Student: The target is a cyclophilin-like domain-containing protein from Actinomycetes.

Target sequence: MSATRVRLSTPDAEIVVRTADNPTSRDFVAKLPLTLTFEDFAGKEKISHLPERLTTGGSPGSVTRNGALIYYKPCSHLGFYYNADGGHDDDVITIGDIESGMRQLDHLEQGPVTVEVIE

Starting minibinder: SIEARLRKMTAREIADEFEAALAANRDFKLYKRFARVLRGLRAKAKGDSEKERKEFRVAYLSFLKHLAQ

The predicted pose of the binder on its target:
Amino acid sequence: MSATRVRLSTPDAEIVVRTADNPTSRDFVAKLPLTLTFEDFAGKEKISHLPERLTTGGSPGSVTRNGALIYYKPCSHLGFYYNADGGHDDDVITIGDIESGMRQLDHLEQGPVTVEVIE
Amino acid sequence: SIEARLRKMTAREIADEFEAALAANRDFKLYKRFARVLRGLRAKAKGDSEKERKEFRVAYLSFLKHLAQ
């Protein structure tokens, strides 16, 4: 079965994410559509605070990698890594991986981002 | 400005100031994330190149911005 895809879009950008198979990723998809705002975190990732926490039980931590969409449990942040250092973090759950649009990550900071499921 | 001052500092000087600022703000909600970033940058730093100075500067300025929110 194909993984669910999610689109993040602005007038100038489109990023498509193939979602992972874990309880947190499924909860994220179930809460879409959302409008989110992104900002840079430490020169490592683009992050957005989610309005509601996601369920995290049963979802493993991960090794950080470029192109991953992640959920950071302690602060309920959604994030895209673009300059990961590759370490494992028990608090970082993979939501999915960018399928297309990686070069457009900087555009997410320019205004509201529509986040929605696509088939 | 803070950014102008940081541009005159070595990578080590920026890292030391960042570490002190983290220590003064251990209750900050993003403390663990920024502490991990600083540890990673120190571990990979080989000297005081322009690239290394920029990496420490970007990370520290990001910390200060989030702390002010």

All the structures and binding effects discussed here are computed predictions, not measurements.

The first mutant is V37I/L41E, or rather V37->I/L41->E. In the binder's helix 3, V37 rests against target A42 and K44, while L41 only grazes that lysine. Is the pair beneficial, detrimental or neutral?

Tutor: Detrimental, by prediction, so the starting design remains the current lead. I37 trades target A42 for F41. E41 forms a salt bridge with target K44 but sits near target D85, and two binder contacts with target E39 disappear. Repulsion from D85 and those losses may outweigh the new bridge.

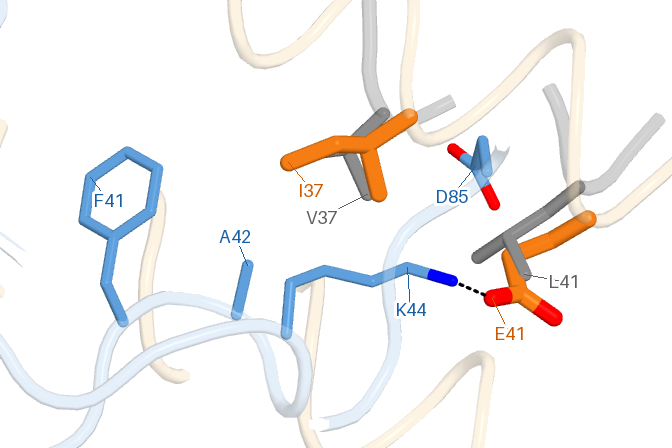
V37->I/L41->E with target F41, A42, K44 and D85; old side chains are gray, new ones orange and target residues blue. In every panel, a dashed line is a polar contact in that particular model; the text counts only contacts that most of the models share.

Student: V37->I/K65->M/Q69->K changes the same valine, plus K65 in helix 4, which brushes target E39, and the terminal Q69, which hydrogen-bonds to it. What happens to complex formation?

Tutor: It is predicted to be strongly disfavoured. I37 shifts as before and K69 makes a salt bridge with target E39, but M65 has no lasting contact. Removing a positive charge near that glutamate may hurt, though the three effects cannot be separated.

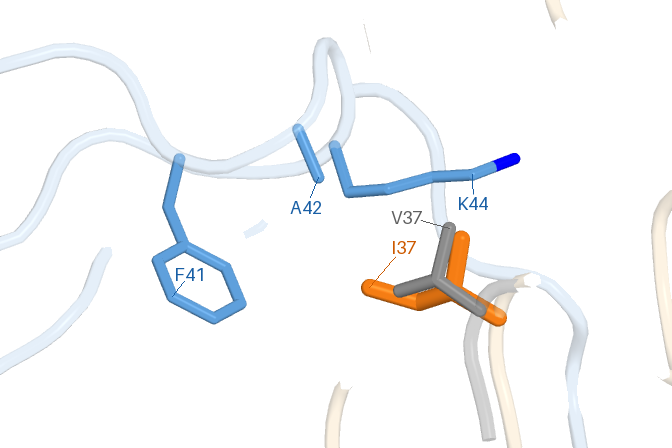
V37->I with target F41, A42 and K44.

Student: In helix 3, R33 lies against target F41 and Y72, forms a salt bridge with E45 and hydrogen-bonds to Y81. Binder F34 touches target F41 and A42, and binder V37 touches target A42 and K44. How does R33->L/F34->M/V37->L affect recognition?

Tutor: Predicted recognition suffers badly, and no reliable bound arrangement emerges. Leucine cannot reproduce arginine's polar bonds, and the other replacements reshape a closely packed surface, so any of them could contribute.

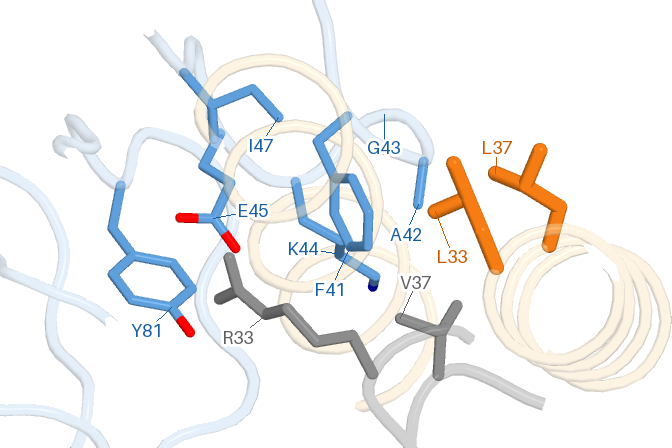
R33->L/V37->L, overlaid on the earlier pose, with target residues including F41, A42, K44, E45 and Y81.

Student: H66, in helix 4, touches target E39 and F41 and hydrogen-bonds to the glutamate. After H66->R, does the binder attach better?

Tutor: No, it is expected to attach about as before, and the replacement is not kept. R66 gains a salt bridge with target E39 but leaves F41, and binder Q69 loses its hydrogen bond. The gains and losses plausibly cancel.

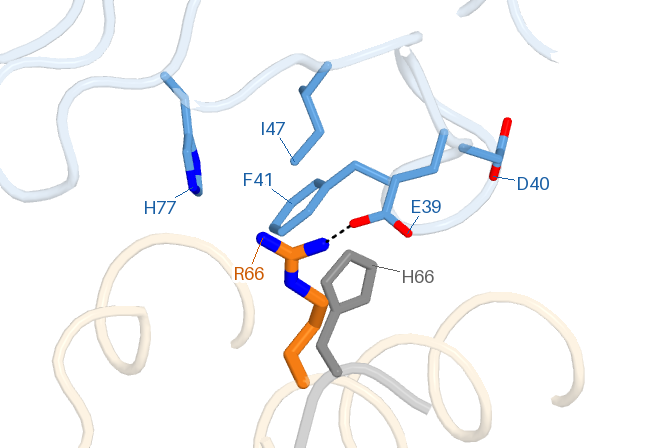
H66->R with target E39, D40, F41, I47 and H77.

Student: Binder R36 hydrogen-bonds to the backbone of target H88 and pairs with D89. Binder K44 sits near the target's own K44, and S62 in helix 4 hydrogen-bonds to the backbone of target A42. Is R36->E/K44->S/S62->D a weaker or stronger partner?

Tutor: Much weaker, the prediction suggests, with no dependable placement on the target. E36 would face an acidic loop, and D62 would bring charge against the target backbone. Either could outweigh any relief from removing the lysine repulsion.

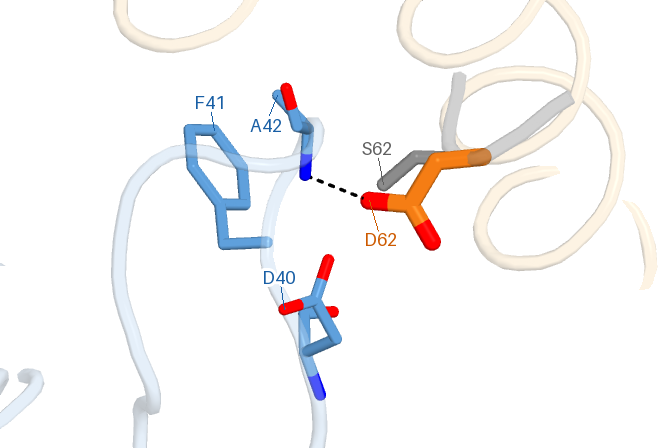
S62->D with target D40, F41 and A42.

Student: K32, in helix 3, skims target Y72, while its neighbours R33 and F34 press on target F41. In what direction, if any, would K32->Y/R33->H/F34->Y move binding?

Tutor: Sharply downward, as computed, and the binder's position becomes uncertain. Histidine is shorter than arginine and mostly uncharged, so it probably cannot keep the bridge to target E45. The tyrosines may also crowd the interface.

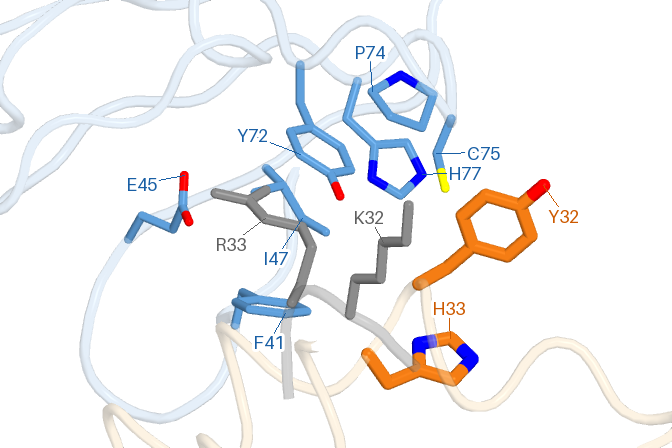
K32->Y/R33->H, overlaid on the earlier pose, with target residues including F41, E45, Y72 and H77.

Student: K65->Y alone replaces the lysine that lightly touches target E39. Which label fits: beneficial, detrimental or neutral?

Tutor: Strongly detrimental in the prediction, which finds no convincing complex. So faint a contact does not explain so large a loss. The site may prefer a flexible positive side chain to a bulky ring.

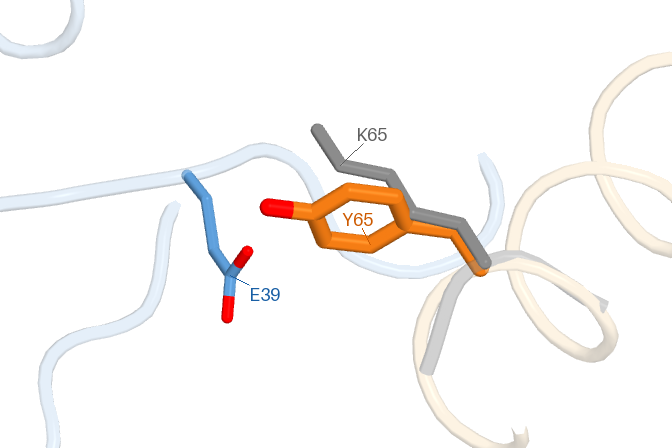
K65->Y, overlaid on the earlier pose, with target E39.

Student: L41->I/S62->V alters the leucine grazing target K44 and the serine bonded to the backbone of target A42. What is the outlook for complex formation?

Tutor: It is predicted to be heavily disfavoured, without a trustworthy binding geometry. Valine lacks serine's hydroxyl and is bulkier, so it probably loses the hydrogen bond and crowds the target loop. I41 may contribute too.

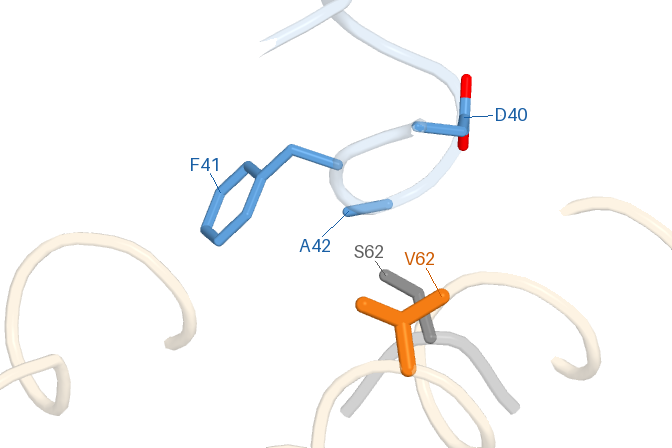
S62->V with target D40, F41 and A42.

Student: How does K65->R, again at the lysine bordering target E39, affect recognition?

Tutor: Modelled recognition looks essentially the same, so the starting design is still the current lead. R65 hydrogen-bonds to the backbone of target D40, while binder L30 loses touch with target F41. Set beside the methionine and tyrosine mutants, this suggests that positive charge is useful here.

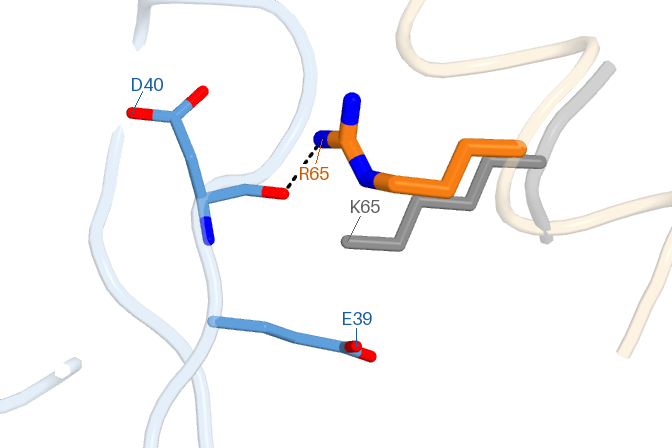
K65->R with target E39 and D40.

Student: Binder K29, in a loop, rests on target C75. R36 holds target H88 and D89, and H66 meets target E39 and F41. Does K29->H/R36->Y/H66->R attach better?

Tutor: No, it is predicted to attach less well. H29 hardly reaches target C75, and Y36 merely skims target G87 and H88, although R66 pairs with target E39. Since H66->R alone is neutral, the lost bridge to target D89 is a reasonable suspect, with H29 also possible.

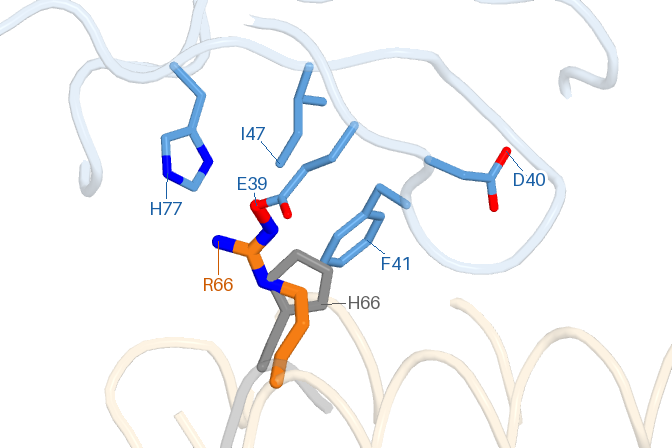
H66->R with target E39, D40, F41, I47 and H77.

Student: A23, in helix 2, has no regular target contact, and Q69 hydrogen-bonds to target E39. Is A23->K/Q69->R a weaker or stronger partner?

Tutor: Stronger, it appears from the prediction, and it becomes the current lead. R69 forms a salt bridge with target E39, while K23 makes no stable contact. The bridge is the likelier cause, but it is not isolated, and the earlier mutant containing K69 fares poorly despite a similar bridge.

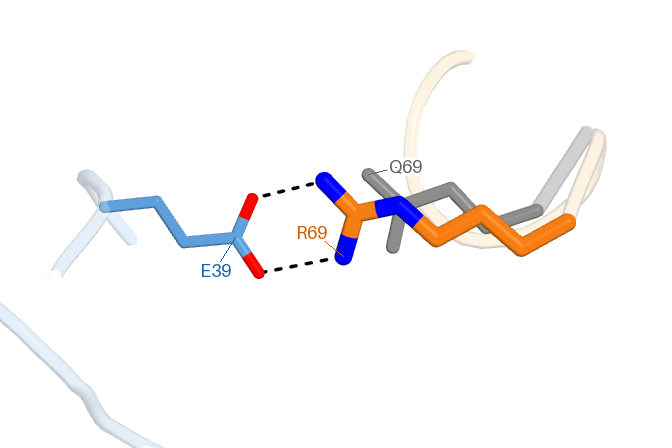
Q69->R with target E39.

Student: R26 sits in a binder loop without a persistent target contact. Which way, if any, does R26->P move binding?

Tutor: Predicted binding stays put, and the replacement is not kept. P26 does not engage the target either. Proline restricts the backbone, but this loop seems to tolerate it.

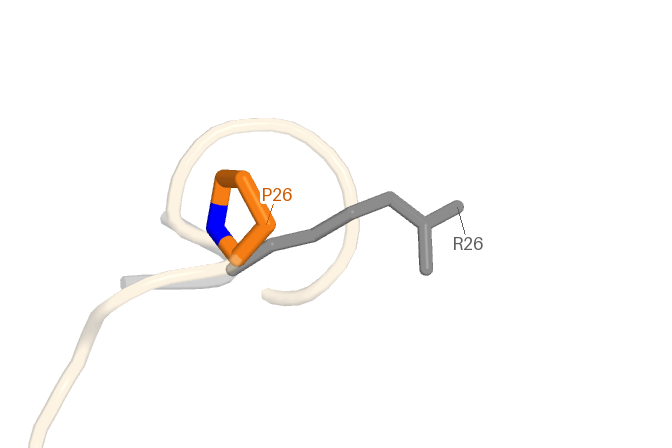
R26->P, with no target residue near enough to draw.

Student: R69->L replaces the arginine paired with target E39. Is that beneficial, detrimental or neutral?

Tutor: Highly detrimental, as modelled, so R69 stays. Leucine scarcely touches target E39 and cannot complement its charge. This single replacement supports the idea that the binder's last residue needs a polar link to that glutamate.

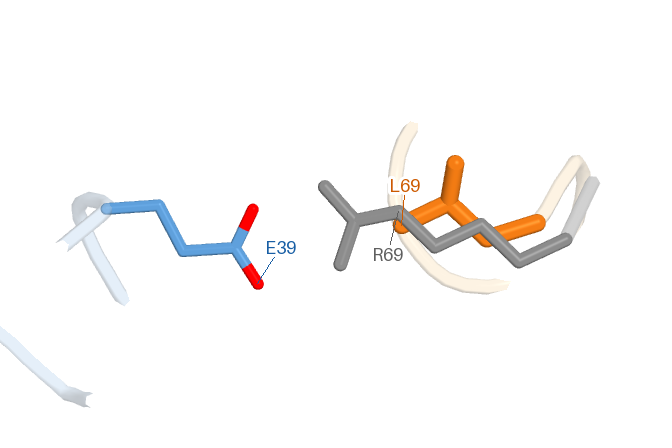
R69->L with target E39.

Student: In the current lead, H66 lies against target E39 and hydrogen-bonds to it. What does H66->F do to complex formation?

Tutor: It is predicted to be strongly favoured, making this the current lead. F66 packs against target E39, F41 and I47, and binder R36 gains packing with target D89. Covering the hydrophobic patch with a nonpolar ring seems worth more than histidine's hydrogen bond or the salt bridge arginine offers here.

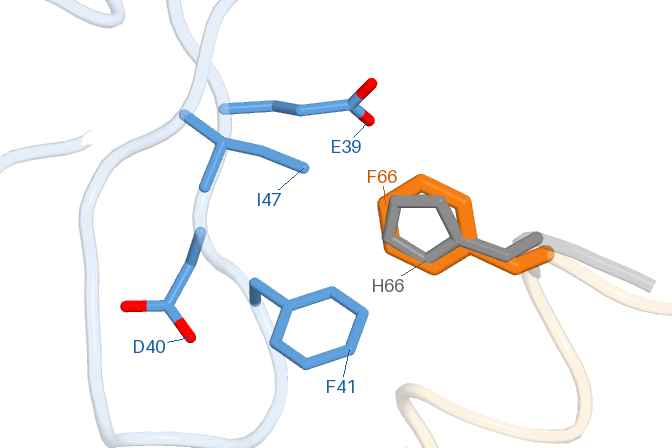
H66->F with target E39, D40, F41 and I47.

Student: R26->P/K29->E/A45->M changes three binder loop residues, of which only K29 steadily touches the target, at C75. How does recognition respond?

Tutor: Computed recognition improves, and all three carry into the current lead. P26 and M45 make no lasting contact, and E29 only brushes target C75. Elsewhere, binder R33 gains packing and a hydrogen bond with target H77, and binder L41 settles against target K44. The benefit may be an indirect adjustment of helix 3, and no single replacement can take the credit.

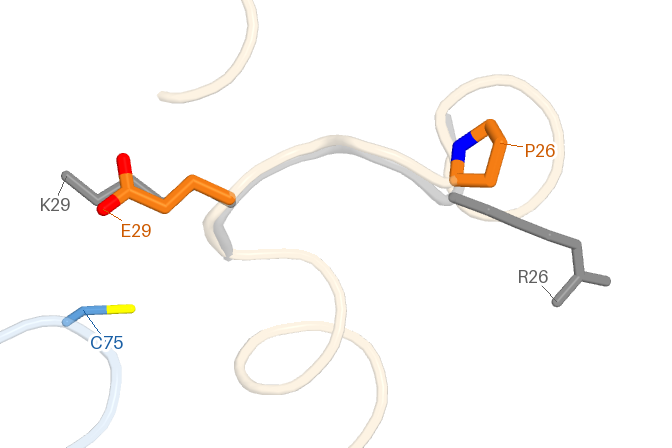
R26->P/K29->E with target C75.

Student: Binder E29 grazes target C75, its loop neighbour L30 rests on target C75 and H77, and R69 pairs with target E39. Does E29->Q/L30->V/R69->L attach better?

Tutor: No, it is expected to attach far less well. Q29 only skims target P74 and C75, the shorter V30 loses target H77, and L69 lets go of target E39. Binder R33 and L41 also lose packing. R69->L is damaging alone and could explain much of this, so the cost of V30 is uncertain.

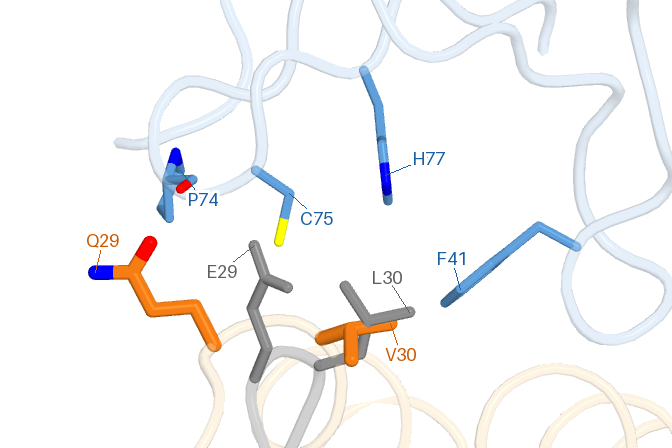
E29->Q/L30->V with target F41, P74, C75 and H77.

Student: Binder F34 sits against target F41 and A42, and L41 against target K44, while E55 in helix 4 just reaches target K44 and N83. Is F34->I/L41->A/E55->D a weaker or stronger partner?

Tutor: Far weaker, according to the prediction, so the current lead stands. With no credible bound structure, the new contacts are unknown. Removing the aromatic ring and shortening the leucine probably strips away packing, though D55 cannot be excluded.

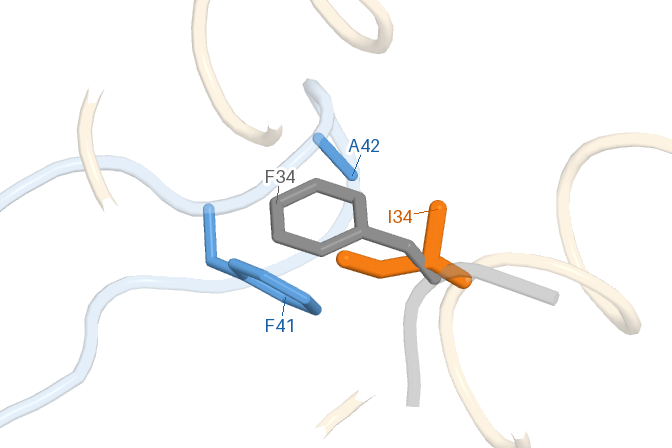
F34->I with target F41 and A42.

Student: Which design comes out best overall?

Tutor: The one carrying A23->K/R26->P/K29->E/A45->M/H66->F/Q69->R. It is predicted to bind far better than the start, with a confidently modelled interface.

Final sequence: SIEARLRKMTAREIADEFEAALKANPDFELYKRFARVLRGLRAKMKGDSEKERKEFRVAYLSFLKFLAR

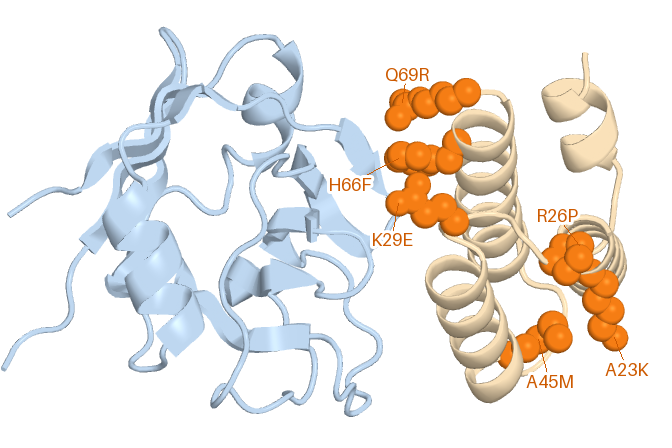
The final complex, with the target pale blue, the binder pale orange and side chains that differ from the start as orange spheres.

Student: What does this target want from a binder?

Tutor: The predictions favour hydrophobic packing around target F41 and A42, ringed by positive charges. Binder F34, V37 and F66 supply that packing, and phenylalanine at 66, reaching target I47, is the clearest single gain. Binder L30 extends it to target C75 and H77, and binder L41 to target K44. A small hydrogen-bonding residue, serine, appears to suit position 62 beside the backbone of target A42.

Around this centre, long positive side chains meet the target's acids: binder R33 pairs with E45, R36 with D89, K32 with D91, and both K65 and R69 with E39. Position 65 accepts lysine or arginine.

The predictions argue most directly against tyrosine at binder position 65 and leucine at 69. They also discourage disturbing R33, F34, R36 or S62, or placing acids near target D85 and D89, although that evidence comes from combined replacements. An added salt bridge is no guarantee of better predicted binding, especially when existing contacts are lost in exchange.